A tyrosine set in a β-strand, with an isoleucine on another strand and a histidine and an arginine on a helix, marks the site examined here on the DUF4258 domain-containing protein of Ureaplasma diversum. The binder is a nanobody. All structures and outcomes below are computational predictions, untested by experiment.

Target sequence: MSYYGIIKYKLTDHAISRLKQREPKFKDMSNIMISAHINQRLNNIRPAYTDTNGYLVYIDPYNHGYSFLINQDNIVITYTKRSINKGDFYAKRRW

Starting nanobody: QVQLQESGGGLVQAGGSLRLSCAASGNDFVFYRMGWYRQAPGKEREFVAAISSSGRENYADSVKGRFTISRDNAKNTVYLQMNSLKPEDTAVYYCASGFEEYWGQGTQVTVSS

Structure prediction before any mutation:
């Protein structure tokens, strides 16, 4: 299987919005260009951990203060600052 | 960014039923793991039920067999069917998307004995 031209991770509209908000260079890119760029970041790393809500947490290698939250179907749910709490803010509840 | 609105709460006698709804904004609902939480006065907010994007359901032990979570992706809505209600179920019920601390406003459920 060739990964050239294959996008493994699909970005939600919300994730794209967060990327544009946090990295202004994305505001000038099409969604296709953003997707390709983010997939290149993600294809070279493994998830750091799974959060208590069941999302895989990938630390952005280009901006280590931020993480991608990705579900089990390789959908990028959001792009957010890494939590400093031991569990996420839902940590008092099971999923 | 994501807006959540709960509805369907009210006053009901023990043994009765209620159905809660939570409408979500945006185009990405189909990808979200959605959950219901509740908070009684003087207590911490506790987990009730969750449903994954693929439909896998999880329940707190205290509600298994009485409560059913479901979702309608066409309507961007998650539901909580609450049967065989007990006074202990009295709480404000909150809907949550499980990321970025998005909570609804809550809906009050009061179960009288």
């Amino acid at each position: 299987m060739s990964y050239y031209g294959i996008i493994k991770y699909k970005l939600t509209d919300h994730a794209i919005s967060r990327l544009k908000q946090r990295e202004p260079k994305f505001k000038d890119m099409s969604n296709i260009m953003i997707s390709a760029h983010i997939n290149q970041r993600l294809n070279n790393i493994r998830p750091a951990y799974t959060d208590t809500n069941g999302y895989l947490v990938y630390i952005d290698p280009y901006n280590h203060g931020y993480s991608f939250l990705i579900n089990q179907d390789n959908i990028v749910i959001t792009y957010t600052k890494r939590s400093i709490n031991k569990g996420d803010f839902y940590a008092k509840r099971r999923w | 960014q994501v807006q959540l609105q709960e509805s369907g709460g009210g006053l009901v006698q023990a043994g009765g039923s209620l159905r809660l709804s939570c409408a979500a904004s945006g185009n990405d609902f189909v990808f979200y793991r959605m959950g219901w939480y509740r908070q009684a006065p003087g207590k911490e907010r506790e987990f009730v039920a969750a449903i994954s994007s693929s439909g896998r359901e999880n329940y707190a032990d205290s509600v298994k067999g009485r409560f059913t979570i479901s979702r309608d992706n066409a309507k961007n809505t998650v539901y909580l069917q609450m049967n065989s209600l007990k006074p202990e179920d009295t709480a404000v019920y909150y809907c949550a998307s499980g990321f970025e601390e998005y909570w609804g406003q809550g809906t009050q459920v009061t179960v009288s004995s």

Residues are numbered sequentially along each chain, not by an antibody scheme. Every mutation is in the nanobody, and each candidate is built on and compared with the template, the best design up to that point. The first template is the starting nanobody, which has no reliable placement on the target.

F31Y, in CDR1, comes out ahead in the prediction and gives the new template. The nanobody now has a defined pose, with its Tyr31 lying against target Lys10 and Ile75 and hydrogen bonding through its backbone to Asn71. An aromatic ring suits the isoleucine and the aliphatic stem of the lysine. Phenylalanine offers the same ring and backbone, however, so these contacts do not explain why the hydroxyl helps.

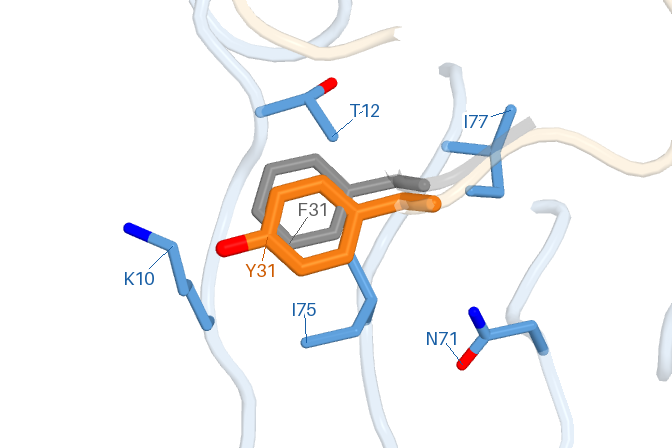
F31Y beside target Lys10, Thr12, Asn71, Ile75 and Ile77, with the old side chain gray, the new one orange and target residues blue. Only one of the repeated predictions is pictured each time, with dashes for its possible hydrogen bonds; the text follows the consensus of the predictions, so the two can differ.

Y31N and Y32M in CDR1, with F99Y and E100F in CDR3, are predicted to be very harmful. In the template, binder Tyr32 rests on target Ile77, and Phe99 sits among target His14, Tyr55, Ile77 and Thr78. Binder Glu100 hydrogen bonds to His14 and Thr78 and forms a salt bridge with Arg18. The candidate gives up both CDR1 rings and that charge and has no dependable pose, though no single mutation can be blamed.

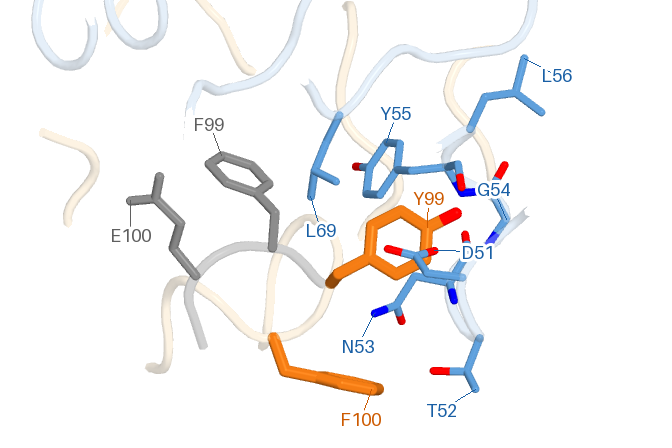
F99Y and E100F overlaid on the template's pose, with target Asp51, Thr52, Asn53, Gly54, Tyr55, Leu56 and Leu69.

Y32E alone comes out far behind in the prediction, and the pose is lost. It puts a carboxylate where a ring lay on target Ile77. A charged group is costly to bury against hydrocarbon, which suggests that this position needs a nonpolar face.

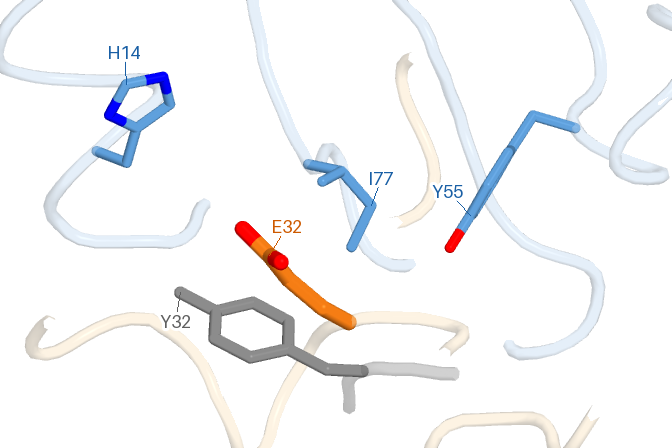
Y32E with target His14, Tyr55 and Ile77.

The combination of V30I, Y32F, G98N and E100G is predicted to be harmful, leaving the nanobody without a trustworthy placement. Binder Val30 has no lasting target contact in the template, and phenylalanine keeps a ring for Ile77. The CDR3 changes remove the Glu100 salt bridge and add a side chain at Gly98, whose backbone hydrogen bonds to target Asn53. Their separate effects cannot be read here.

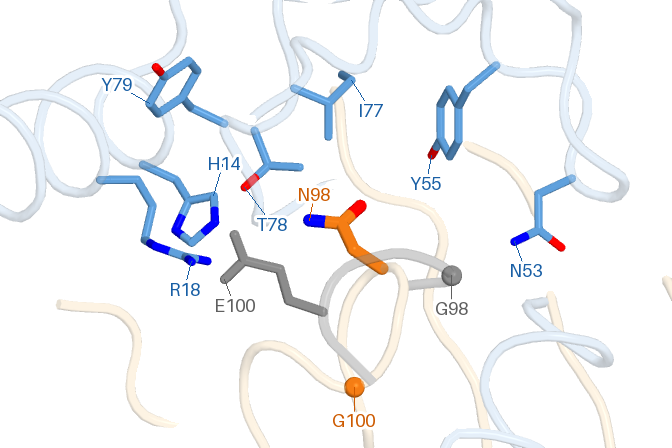
E100G and G98N with target His14, Arg18, Asn53, Tyr55, Ile77, Thr78 and Tyr79.

With N27T, D28N, G98N and Y102G, the candidate falls far behind in the prediction. In the template, Asn27 of CDR1 hydrogen bonds to target Asp13, while Asp28 touches target Thr12 and bonds to the Asp13 backbone despite the nearby like charge. Tyr102 of CDR3 lies on target His14 and hydrogen bonds to Arg18. Any relief from neutralizing Asp28 is apparently outweighed, since no firm pose remains.

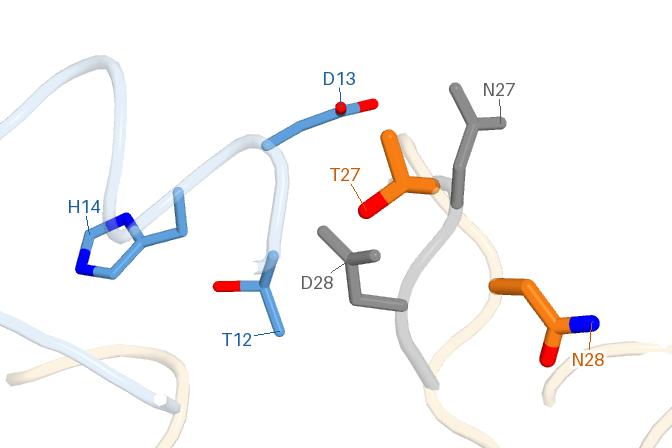
D28N and N27T overlaid on the template's pose, with target Thr12, Asp13 and His14.

Y32F, R33T, S54R and E100G together come out far ahead in the prediction, and this candidate becomes the template. The pose shifts, but Phe32 still covers target Ile77. Binder Arg33 had contacted target Asn53; the smaller Thr33 keeps the backbone hydrogen bond to Tyr55 and nestles against Tyr55 and Trp95. In CDR2, Ser54 only grazed target Gln72, whereas Arg54 lies along it and forms a salt bridge with Asp73.

Gly100 makes no steady contact, but binder Glu101 takes over the salt bridge to target Arg18. Binder Tyr102 loses its bond to that arginine, and Tyr31 gains contact with Thr12. The new charge pair is a plausible contributor, although no mutation is isolated. Y32F and E100G also appeared in an earlier losing set, so the accompanying changes matter.

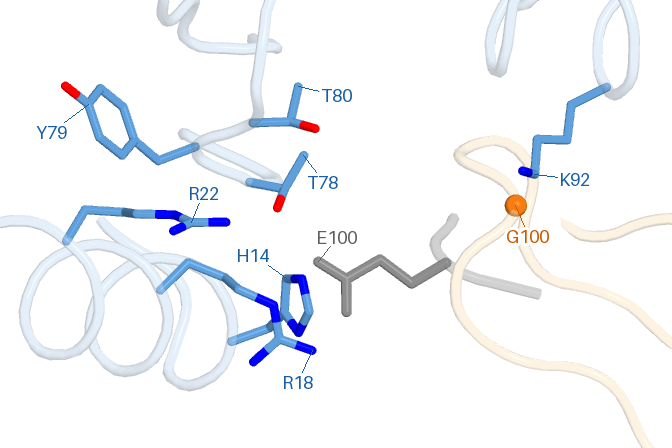
E100G with target His14, Arg18, Arg22, Thr78, Tyr79, Thr80 and Lys92.

F32Y, R54N, G98S and Y102T are predicted to do considerable harm, with no credible pose. Asn54 cannot form the salt bridge to target Asp73, and Thr102 lacks the ring and reach with which tyrosine covers and hydrogen bonds to target His14. Either loss could matter, as could the added hydroxyl near Ile77 or the new side chain at position 98.

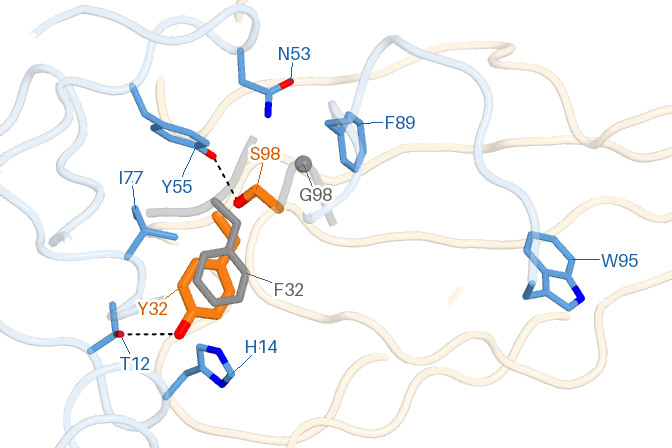
G98S and F32Y with target Thr12, His14, Asn53, Tyr55, Ile77, Phe89 and Trp95.

N27S, Y31L, F32L and F99N put the candidate well behind in the prediction, and its placement becomes uncertain. Binder Asn27 only brushes target Asp13 in this template. The other mutations remove the rings that meet target Lys10, Thr12 and Ile75 (Tyr31), Ile77 (Phe32) and the patch around Tyr55 (Phe99). Leucine is still nonpolar, so flat shape may count in CDR1, but F99N confounds that reading.

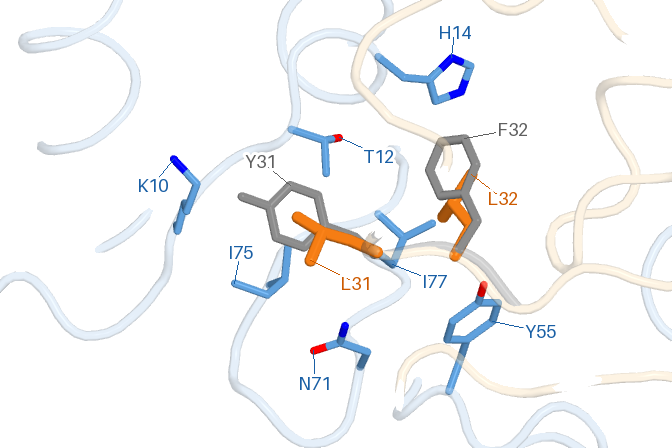
Y31L and F32L overlaid on the template's pose, with target Lys10, Thr12, His14, Tyr55, Asn71, Ile75 and Ile77.

Rewriting CDR3 with G98Y, G100S, E101I and Y102N is predicted to be strongly harmful. Isoleucine cannot replace the salt bridge from binder Glu101 to target Arg18, and asparagine removes the ring on His14. Both glycines also acquire side chains, which may restrict the loop. The nanobody no longer settles on the target.

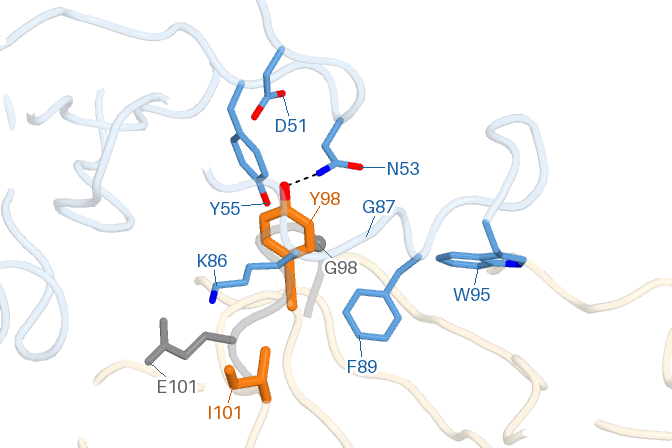
G98Y and E101I with target Asp51, Asn53, Tyr55, Lys86, Gly87, Phe89 and Trp95.

G98N on its own comes out far behind in the prediction, again without a defined pose. Binder Gly98 bonds to target Asn53 through its backbone, which asparagine could in principle also do. The loop may therefore need the small size or conformational freedom of glycine. This mutation could also have contributed to the earlier losses that included it.

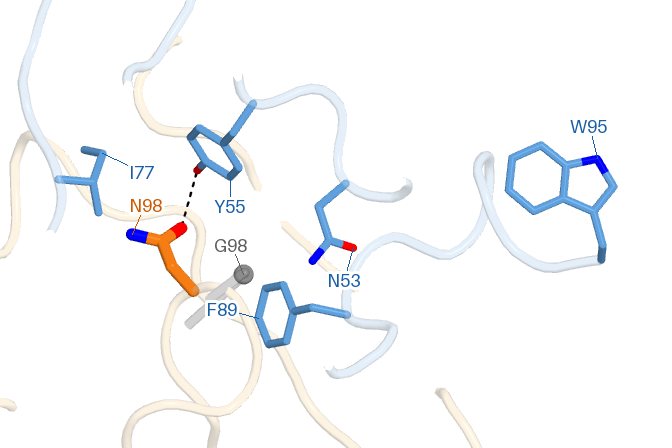
G98N with target Asn53, Tyr55, Ile77, Phe89 and Trp95.

The set F32Y, T33G, G98N and F99W is predicted to be markedly harmful, although a pose survives. Binder Asn98 keeps the backbone bond to target Asn53, packs against Asn53 and Tyr55, and hydrogen bonds to Tyr55. Binder Glu101 gains bonds to His14 and Thr78. Against this, Tyr32 only skims target Ile77, Gly33 keeps its backbone bond but loses the packing on Tyr55 and Trp95, and Trp99 reaches Leu69 while leaving His14 and Thr78. The added polar contacts seem not to repay the looser fit of CDR1.

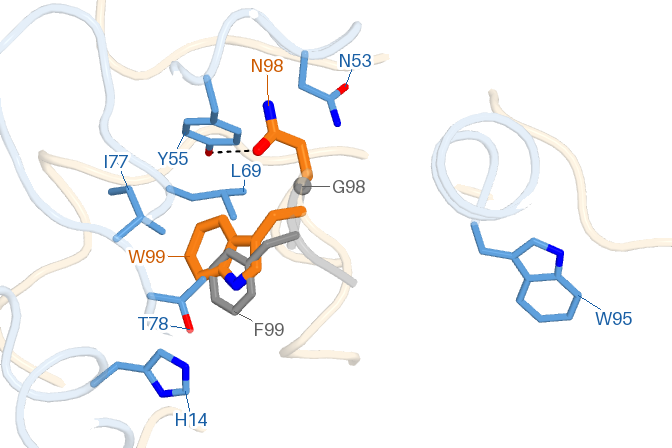
F99W and G98N with target His14, Asn53, Tyr55, Leu69, Ile77, Thr78 and Trp95.

N27V, F32Y, G98L and G100Y leave the candidate far behind in the prediction, with no reliable pose. Binder Asn27 and Gly100 have little contact to lose, and Tyr32 retains a ring for target Ile77. Bulky residues in place of both CDR3 glycines may crowd the loop near target Asn53, in keeping with the result for G98N.

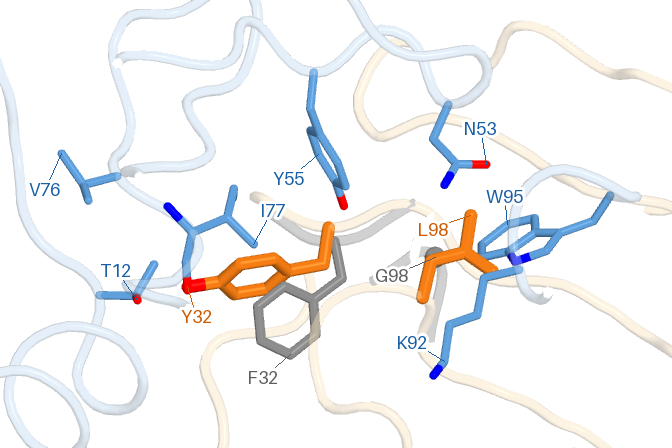
F32Y and G98L overlaid on the template's pose, with target Thr12, Asn53, Tyr55, Val76, Ile77, Lys92 and Trp95.

S52W, S53R and N58R in CDR2, with F99G in CDR3, are predicted to be helpful and are carried forward as the template. Binder Ser52 had no steady contact, whereas Trp52 lies against target Asn53 and Gly54, where the lack of a side chain can let a flat ring approach the backbone. Binder Ser53 only brushed target Asn71, but Arg53 joins Arg54 in pairing with Asp73. Position 58 makes no lasting contact before or after.

Gly99 retains only glancing contacts with the patch that phenylalanine filled. The pose shifts, and the backbone hydrogen bond of binder Gly98 moves from target Asn53 to Tyr55. The CDR2 gains may compensate for the lost ring, or the more flexible CDR3 may itself help.

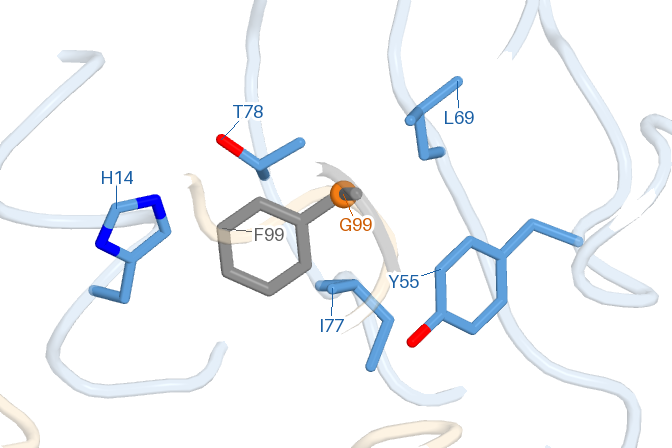
F99G with target His14, Tyr55, Leu69, Ile77 and Thr78.

F32T, T33V, R53Y and R58N come out far behind in the prediction, and the pose dissolves. Threonine offers target Ile77 much less surface than a ring, and Tyr53 cannot make the salt bridge to Asp73. Valine matches the shape of binder Thr33 but lacks the hydroxyl, which in this template hydrogen bonds to the backbone of target Asn53. Any of these could be responsible, while position 58 has no contact to lose.

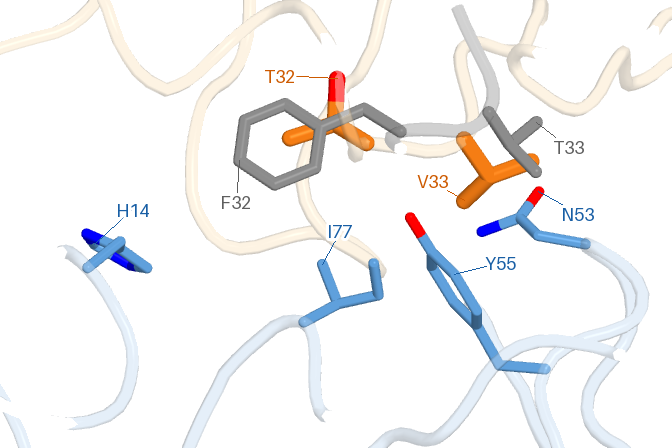
T33V and F32T with target His14, Asn53, Tyr55 and Ile77.

For T33Y, R56M, G98N and Y102H, the predicted harm is large and no convincing pose is found. Tyrosine is probably too big for the place binder Thr33 occupies against target Asn53 and Tyr55, and His102 may not reproduce the tyrosine's hold on target His14. Binder Arg56 has no steady contact. G98N, unfavorable on the previous template, could also account for much of the loss.

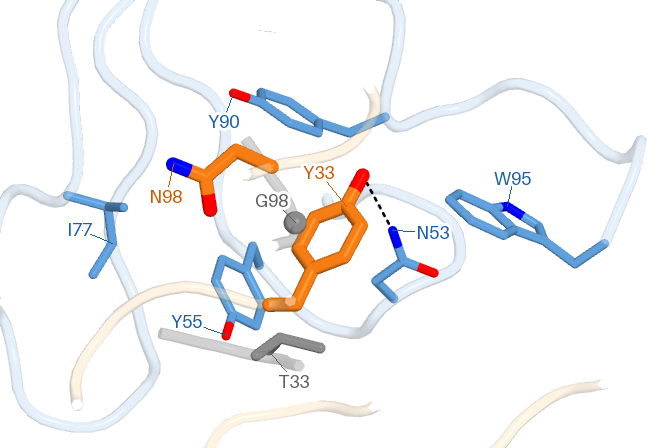
T33Y and G98N with target Asn53, Tyr55, Ile77, Tyr90 and Trp95.

G98N alone, on the present template, comes out behind in the prediction. Asn98 touches and hydrogen bonds to target Tyr55, replacing the glycine's backbone bond. As the pose shifts, binder Gly99 gains a backbone bond to Asn53 and Glu101 meets His14. However, binder Tyr31 loses its bond to target Asn71, and Tyr102 its bond to His14. Accommodating a side chain here appears to disturb contacts elsewhere.

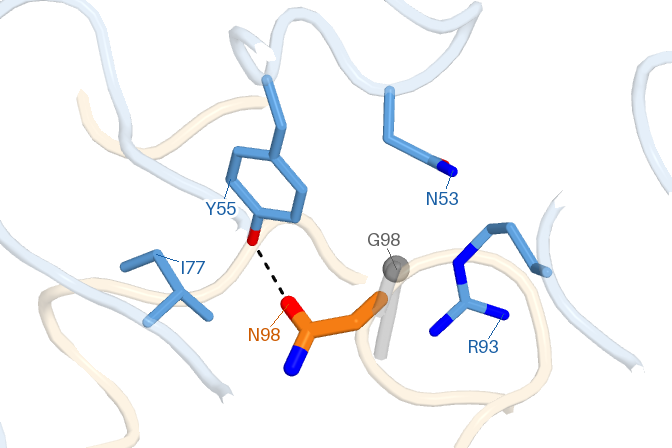
G98N with target Asn53, Tyr55, Ile77 and Arg93.

The best design overall is the standing template, carrying F31Y, Y32F, R33T, S52W, S53R, S54R, N58R, F99G and E100G. It comes out far ahead of the starting nanobody in the prediction, with moderate confidence in its interface.

Final nanobody: QVQLQESGGGLVQAGGSLRLSCAASGNDFVYFTMGWYRQAPGKEREFVAAIWRRGRERYADSVKGRFTISRDNAKNTVYLQMNSLKPEDTAVYYCASGGGEYWGQGTQVTVSS

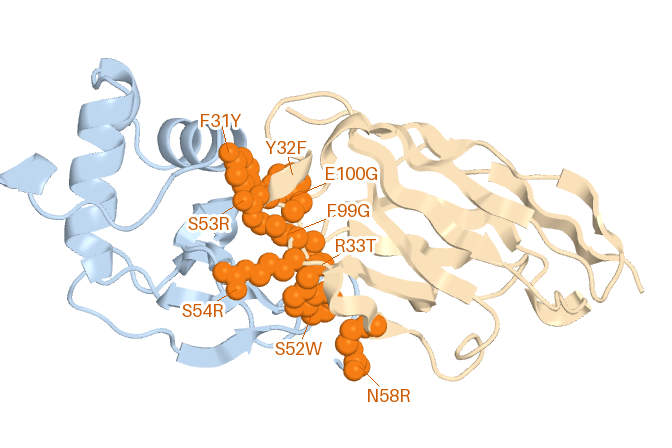
The whole final complex, with the target pale blue, the binder pale orange and side chains that differ from the start as orange spheres.

Against this target, the predictions favor aromatic rings in CDR1: tyrosine at binder position 31 over target Lys10, Thr12 and Ile75, and phenylalanine at 32 on Ile77. Around target Asn53, Gly54 and Tyr55, they favor a small hydroxyl-bearing residue at 33, tryptophan at 52 and glycine at 98, with positions 33 and 98 bonding to Tyr55 through their backbones. Complementary charges flank this center, with binder Arg53 and Arg54 facing target Asp73 and binder Glu101 facing Arg18. The best design also keeps Tyr102 on target His14, Asp28 against Thr12 and the Asp13 and His14 backbone, and framework Tyr37 on Phe89.

The clearest changes to avoid are an acidic residue at 32 and asparagine at 98, and every other replacement of Gly98 also came in a losing candidate. Glycines at 99 and 100 are compatible with the best prediction. Only the preferences for Tyr31, against Glu32 and against Asn98 rest on single mutations; the rest are inferred from combinations and modelled contacts.